Biochemist: Which surface of the target, a DinB family protein from Bacillales, does this 94-residue minibinder cover?

The target sequence is: MNDLNGLKQLLFEELELIVRTTTNLIHKIQDEHWGYRPAENMRTLQELVHHLVSVPATDLLILQEKSEAEIRELEASINADGVEKDKLINWMTSGLADVKSYMSSLTDEEFMQKKTKPFYLEHGSSQAKWLIEIVTHAQHHRAQMFNYLKEQGYEVNMFDLY

The starting binder is: GDDFFDFDFDDDDGIDFDAFSRMSLTAQAAVILFILRYHDVHAATRDYDDDDEDFRAFMRLMAEDFRDKADKFGDMREDALRFVKAFVRHFRHH

Computed backbone of the complex, before any changes:
């Protein structure tokens, strides 16, 4: 296994762990808590979960330089599923599969050197950097979700994250 | 005591960034992912102290997971293991 293949596999495994643990956290949500907003200028739990499950699919469209309109359409489709846990989980698991398929399709040179830019910046990132950013982006929002649940009195601990 | 790693390394020289810079990309990624997990758990769970049995058990599982991945690190296996051990010891403030 070459060094780049090892790097990809570790990052895929980390993202898989994040998706699996996020799935388990979603299953814990009680119906009356979807509207919980910790502070006036913060997302509700529902809005946070919609954003979190969108991360793999949305970041993939962004790194592929898809239009802002396409990204907004994807977000709207996810938002339309409301509090349907199985549908929200499916968005995240299917997005994970698409990220893995895309990154696995790249040659070593493409993975390390091909730069694509997000619609909101003037500079691009390598595909390797984009994969790292997807992992850290999802990790960040999972931590926010964990804290939302803890604030609502759920019995959650570090084994729900790893 | 506070050693979460089941390693025979007799090393307490602190964090060796020169060794890190010489690691393969895979080993560097594994080290960084370990650090990110540690920080994520520490920040997210805020209610645990370092002596909590669940935290200690979790750290042991993280160390075992890291060791099990170490076969992918090649010649840098011991340096990577030593690095994460030093990182955890440094953060525990002993």
């Amino acid at each position: 296994m070459n060094d780049l293949n090892g790097l990809k596999q570790l990052l895929f495994e980390e993202l898989e762990l994040i998706v699996r643990t996020t799935t388990n956290l979603i299953h814990k949500i009680q119906d009356e808590h979807w509207g919980y907003r910790p502070a006036e200028n913060m997302r509700t739990l529902q809005e946070l979960v919609h954003h979190l499950v969108s991360v793999p699919a949305t970041d993939l469209l962004i790194l592929q330089e898809k239009s802002e309109a396409e990204i907004r359409e994807l977000e709207a489709s996810i938002n339309a599923d409301g509090v349907e846990k199985d549908k929200l989980i499916n968005w995240m698991t299917s997005g994970l599969a698409d990220v893995k398929s895309y990154m696995s399709s790249l040659t070593d040179e493409e993975f390390m050197q091909k730069k694509t830019k997000p619609f909101y910046l003037e500079h691009g990132s390598s595909q390797a950097k984009w994969l790292i950013e997807i992992v850290t982006h999802a990790q960040h929002h999972r931590a926010q979700m964990f804290n939302y649940l803890k604030e609502q009195g759920y019995e959650v601990n570090m084994f729900d994250l790893y | 005591g506070d050693d979460f790693f089941d390693f025979d390394f007799d090393d307490d020289d602190g964090i060796d960034f020169d060794a890190f810079s010489r690691m393969s990309l895979t080993a560097q990624a594994a080290v960084i992912l370990f650090i990110l997990r540690y920080h994520d758990v520490h920040a997210a769970t805020r209610d645990y102290d370092d002596d909590d049995e669940d935290f200690r058990a979790f750290m042991r599982l993280m160390a075992e997971d890291f060791r099990d991945k170490a076969d992918k690190f090649g010649d840098m296996r011991e340096d990577a293991l030593r690095f994460v051990k030093a990182f955890v010891r440094h953060f525990r403030h002993h």

Structural biologist: A mostly helical face. Binder helix 2 runs from the target's D3, L10 and E14 to its R142 and F146, while helix 3 covers target M158, F159 and Y162. All structures and outcomes here are computed, and none is measured.

Biochemist: The first trial edits the binder with A27V+V41L+Y48R. In helix 2, A27 has no steady contact and V41 touches target M158 and Y162; loop residue Y48 also meets M158. Which way does affinity move?

Structural biologist: Downward, by prediction, so the start remains the incumbent, our best design so far. L41 keeps only M158, R48 loses contact, and binder T45 loses its backbone hydrogen bond to target K150. Reduced packing may be responsible, but no edit is isolated.

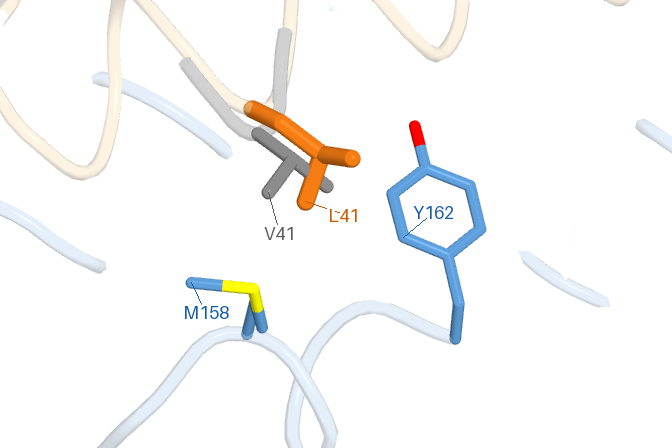
V41L beside target M158 and Y162, with the old side chain gray, the new one orange and target residues blue. In every panel, a dashed line is a polar contact in that particular model; a bond that most other predictions lack is treated as absent in the text.

Biochemist: In S24N+D40S+L61W, loop residue S24 grazes target D3, and L61 in helix 3 touches target F159. D40, in helix 2, meets target Q139, salt-bridges R142 and hydrogen-bonds Y162. Is binding diminished?

Structural biologist: Yes, predicted binding is diminished, and the incumbent stays. N24 rests against D3 and W61 adds Y162, but S40 retains only Q139. Losing the carboxylate's salt bridge and hydrogen bond plausibly outweighs the added packing.

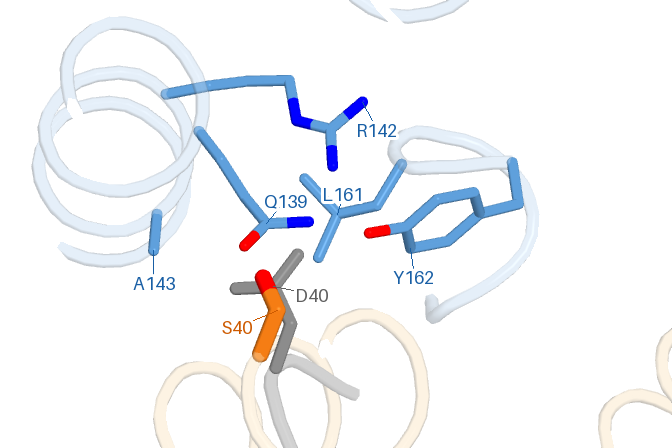
D40S with target Q139, R142 and Y162.

Biochemist: V41L+D54E+F58M revisits V41, on target M158 and Y162. In helix 3, D54 skims target M158 and F159, while F58 lies against all three. Is this a stronger binder than the incumbent?

Structural biologist: Yes, it is modelled as stronger, and all three edits carry forward. L41 and M58 keep their predecessors' partners. E54 lies against target N157 and M158 and hydrogen-bonds the M158 backbone. Glutamate's extra reach may help, though the credit cannot be divided.

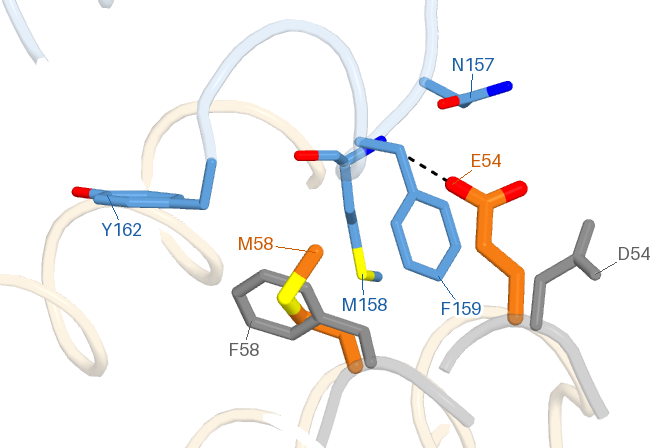
F58M and D54E with target N157, M158, F159 and Y162.

Biochemist: Next is L33V+A43E+G74P. In helix 2, L33 touches target L10, L11 and E14, and A43 brushes target N147. G74, in helix 4, has no steady partner. Briefly, what is the expected effect?

Structural biologist: It is expected to enhance binding, making this the incumbent. V33 keeps only E14, and P74 remains off the interface. E43 hydrogen-bonds target H140, touches A143 and bonds through its backbone to N147. Binder L25 and A29 gain target L4 and L10, respectively, so the helix may sit better.

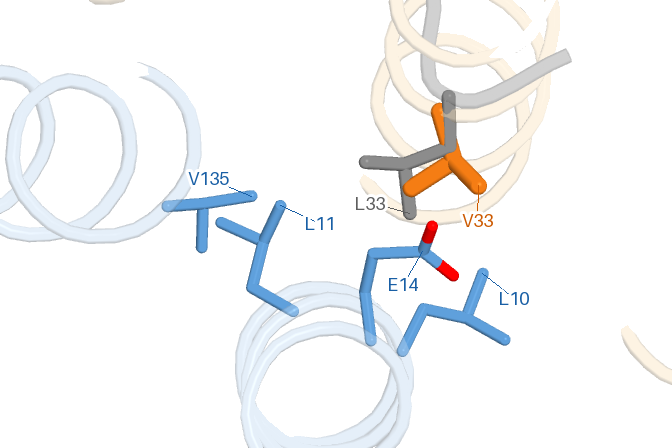
L33V with target L10, L11 and E14.

Biochemist: For D2G+R46L+F55H, loop residue D2 grazes target K115. R46, in helix 2, touches target N147 and salt-bridges E151; F55, in helix 3, rests on target M158. Gain, loss or no change?

Structural biologist: Essentially no predicted change, so the incumbent holds. G2 is unengaged, H55 keeps M158, and L46 makes a backbone hydrogen bond to N147. The salt bridge and binder E43's contacts disappear, so they may be dispensable, or offset by new contacts from binder L36 and T45.

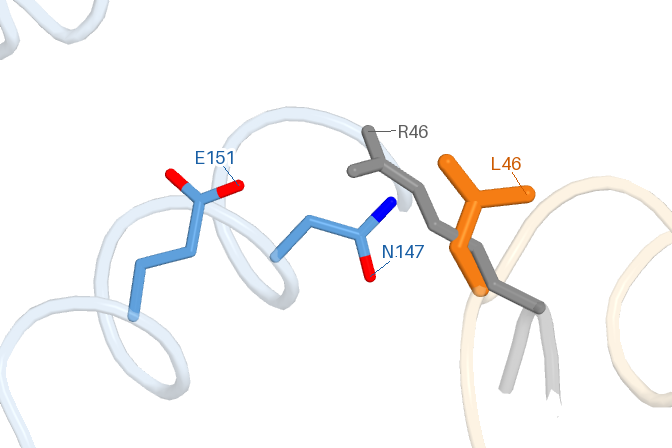
R46L with target N147 and E151.

Biochemist: E43L+R46K+F55M replaces residues touching target H140, A143 and N147 (E43), N147 and E151 (R46), and M158 (F55). What happens to binding?

Structural biologist: It is predicted to be roughly unchanged, and the edits are dropped. L43 only brushes N147, K46 has no steady partner, and M55 keeps M158. Those polar contacts apparently add little, perhaps because water competes for them.

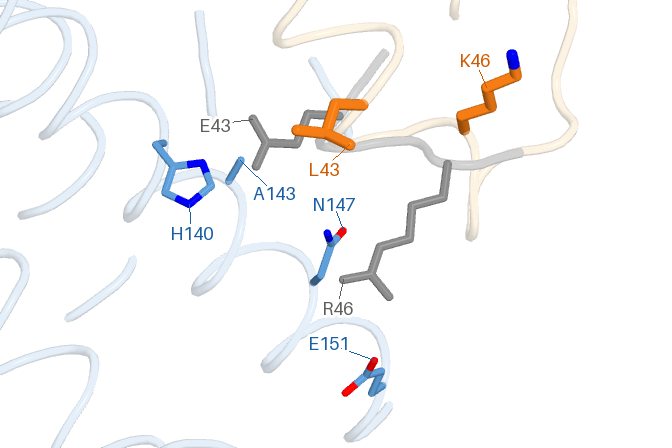
E43L and R46K with target H140, A143, N147 and E151.

Biochemist: In S24T+E54I+F55E, S24 skims target D3, E54 holds target N157 and M158, and F55 also touches M158. Which way does affinity go?

Structural biologist: Computed affinity stays about level, and the incumbent remains. T24 still skims D3, I54 trades its hydrogen bond for packing against target F159, and E55 hardly reaches M158. E54's bond therefore seems replaceable, although contacts gained elsewhere may compensate.

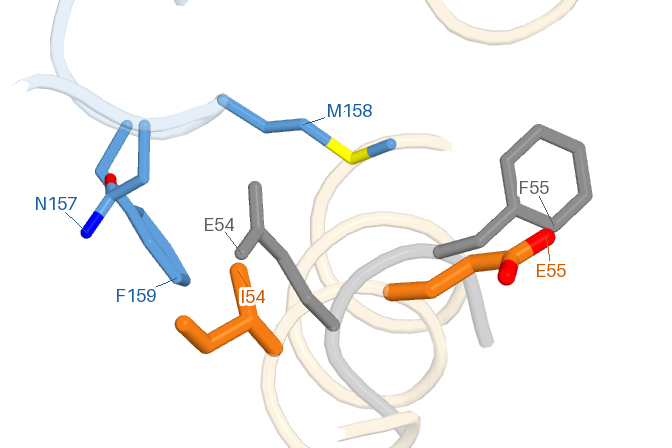
E54I and F55E with target N157, M158 and F159.

Biochemist: Take D6R+I32L+R46I. Loop residue D6 has no steady contact, I32 in helix 2 grazes target I132, and R46 engages target N147 and E151. Is binding diminished?

Structural biologist: No, it is modelled as about the same, so nothing is adopted. L32 settles against I132, while R6 and I46 lack steady partners. Again, the R46 salt bridge looks optional.

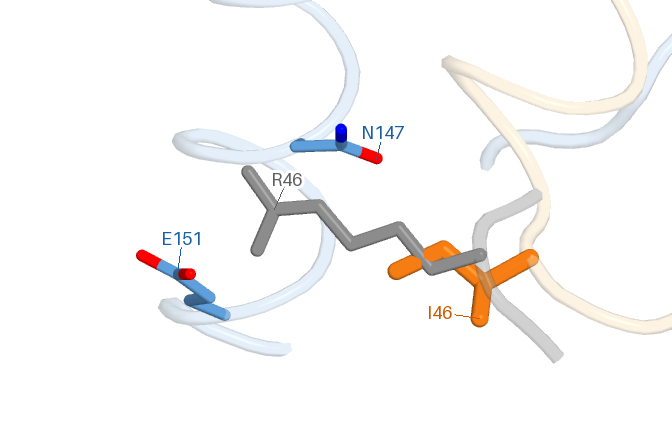
R46I with target N147 and E151.

Biochemist: Now D2W+T26N+L41Y. D2 brushes target K115. T26, early in helix 2, touches target G6 and hydrogen-bonds D3 through side chain and backbone. L41 meets target M158 and Y162. Is this variant stronger?

Structural biologist: No, it is predicted to be far weaker and is discarded. The binder shifts: N26 keeps a hydrogen bond to D3, but the backbone bonds go, and neither W2 nor Y41 holds the target. Tyrosine may be too bulky here, or asparagine may disrupt the arrangement around D3.

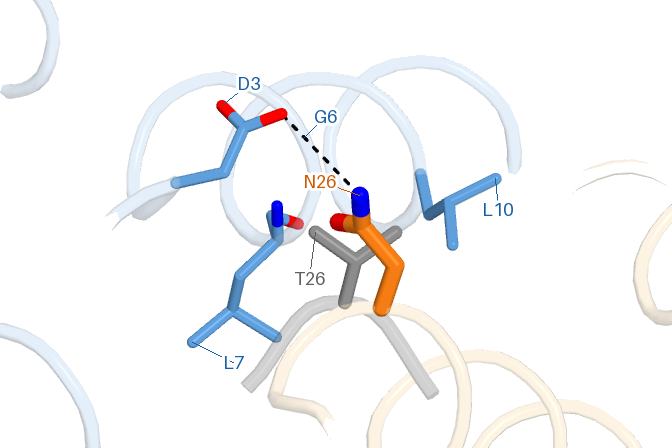
T26N with target D3, G6, L7 and L10.

Biochemist: In A44V+R67L, A44 in helix 2 touches target F146, and R67 in helix 3 has no steady partner. In short, what effect is expected?

Structural biologist: Enhanced binding is expected, and both edits join the incumbent. V44 nestles among target A143, F146, M158 and L161, while L67 stays off the interface. Valine probably fills this hydrophobic hollow better, though an indirect contribution from R67L remains possible.

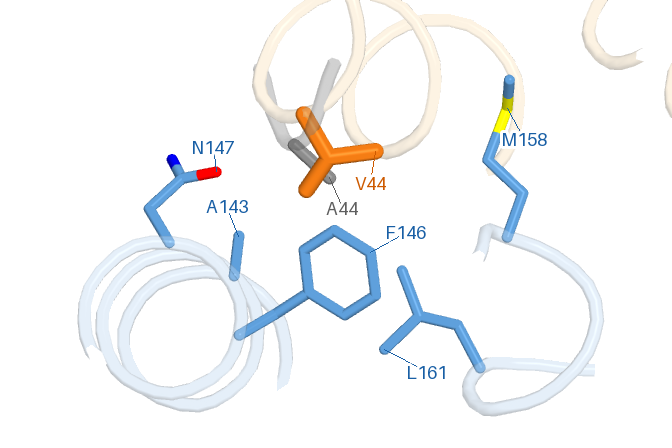
A44V with target A143, F146, M158 and L161.

Biochemist: Consider R37P+L41M+F55Y. R37, midway along helix 2, salt-bridges target E14 and touches Y162. L41 meets target M158 and Y162, and F55 meets M158. Gain, loss or no change?

Structural biologist: A large predicted loss, so the incumbent stands. P37 keeps only Y162, M41 only M158, and Y55 disengages. The binder shifts, bringing its D65 near the like-charged target E14. Proline is the likeliest culprit, since it removes the salt bridge and tends to break helices.

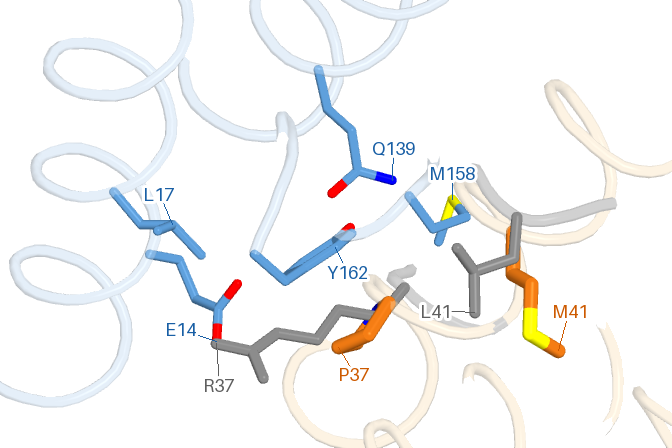
R37P and L41M with target E14, M158 and Y162.

Biochemist: With G1T+V33N+L61F, terminal G1 has no steady contact, V33 touches target E14, and L61 touches target F159. What happens to binding?

Structural biologist: It gets far weaker in the prediction, and nothing carries forward. T1 stays free, N33 still meets E14, and F61 switches to target Y162. Binder L25, A29 and I32 lose packing against target L7, L10 and I132, respectively. Polar asparagine may unsettle this largely hydrophobic stretch, though F61 could also contribute.

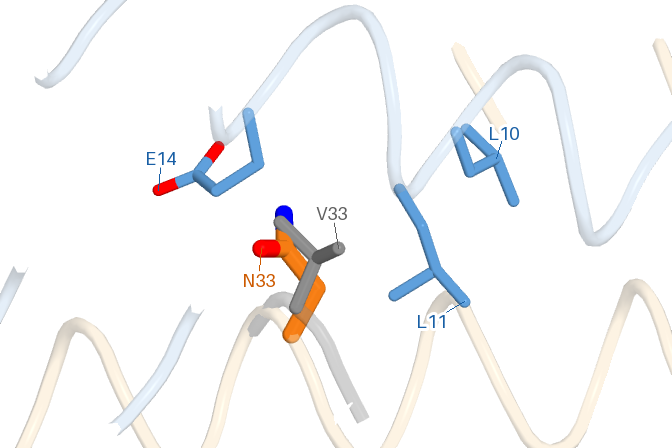
V33N with target L10, L11 and E14.

Biochemist: V33L+E43A+T45N lies entirely in helix 2. V33 touches target E14, E43 engages target H140 and A143, and T45 touches target M158. Where does affinity move?

Structural biologist: Hardly anywhere, by prediction; the incumbent is retained. L33 regains target L10 and L11, A43 makes a backbone hydrogen bond to target N147, and N45 keeps M158. Leucine and valine both seem acceptable at 33, which cautions against crediting L33V for the earlier gain.

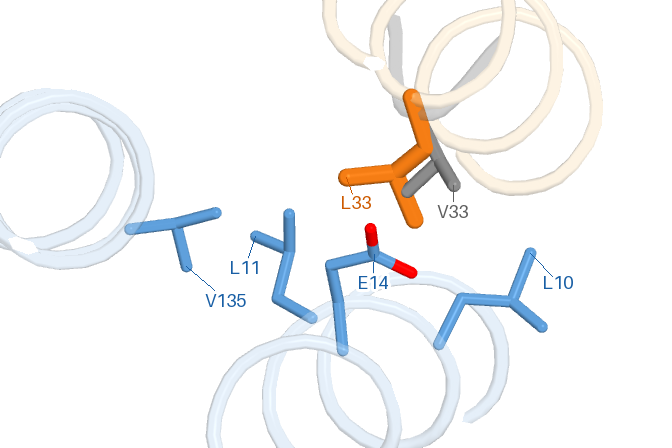
V33L with target L10, L11 and E14.

Biochemist: In A29Q+D51N, A29 in helix 2 sits against target L7 and L10, while loop residue D51 has no steady partner. Is binding diminished?

Structural biologist: Yes, predicted binding is greatly diminished, and the incumbent stays. The binder cannot be placed reliably, so no contacts explain the result. Glutamine may simply be too large for alanine's space.

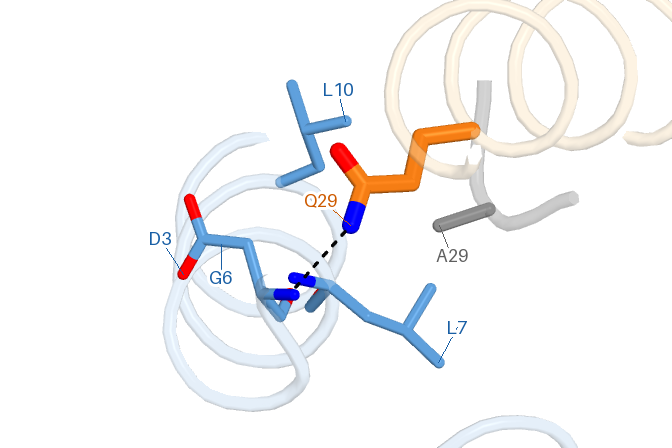
A29Q with target D3, G6, L7 and L10.

Biochemist: For G1D+A29F+E54H, G1 is unengaged, A29 touches target L7 and L10, and E54 holds target N157 and M158. Is this stronger than the incumbent?

Structural biologist: No, it is modelled as far weaker and is set aside. D1 stays free, F29 meets target L7 and I132, and H54 touches target N157 and F159 without the hydrogen bond. Binder L25 and T26 lose packing. Crowding at 29 would fit both substitutions there, though neither occurs alone.

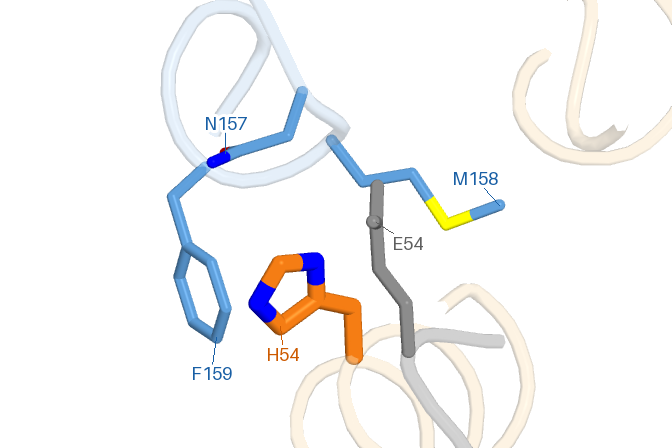
E54H with target N157, M158 and F159.

Biochemist: Which design is best overall?

Structural biologist: The incumbent carrying L33V+V41L+A43E+A44V+D54E+F58M+R67L+G74P, predicted to bind far better than the start, with a confidently modelled interface.

Its sequence is: GDDFFDFDFDDDDGIDFDAFSRMSLTAQAAVIVFILRYHDLHEVTRDYDDDDEEFRAMMRLMAEDFLDKADKFPDMREDALRFVKAFVRHFRHH

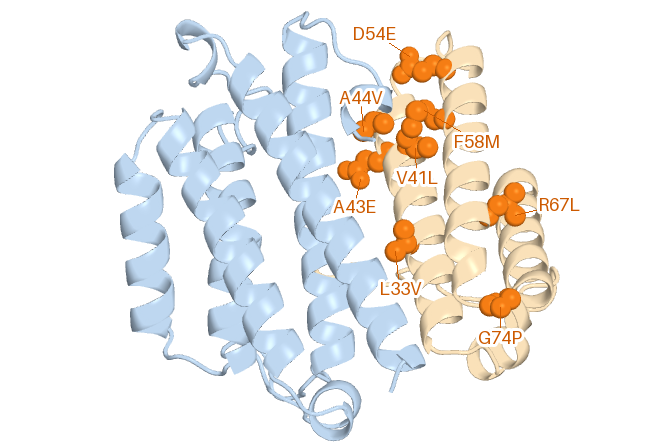
The whole final complex, with the target pale blue, the binder pale orange and side chains that differ from the start as orange spheres.

Biochemist: What does this target want from a binder?

Structural biologist: The edits come in groups, so individual preferences are inferences. Along binder helix 2, the predictions favor threonine at 26 to hydrogen-bond target D3, arginine at 37 to pair with target E14, and aspartate at 40 for target R142 and Y162. Around these polar anchors, they favor fitted nonpolar side chains: small alanine at 29, valine or leucine at 33 and 41, and valine at 44 beside target F146.

On helix 3, they favor methionine at 58 and leucine at 61 over the target's M158, F159 and Y162 patch, with glutamate or isoleucine at 54. Binder positions 43, 46 and 55 tolerate several side chains.

They disfavor bulk at 29, asparagine at 26 or 33, proline at 37, losing the charge at 40, and aromatic rings at 41 or 61.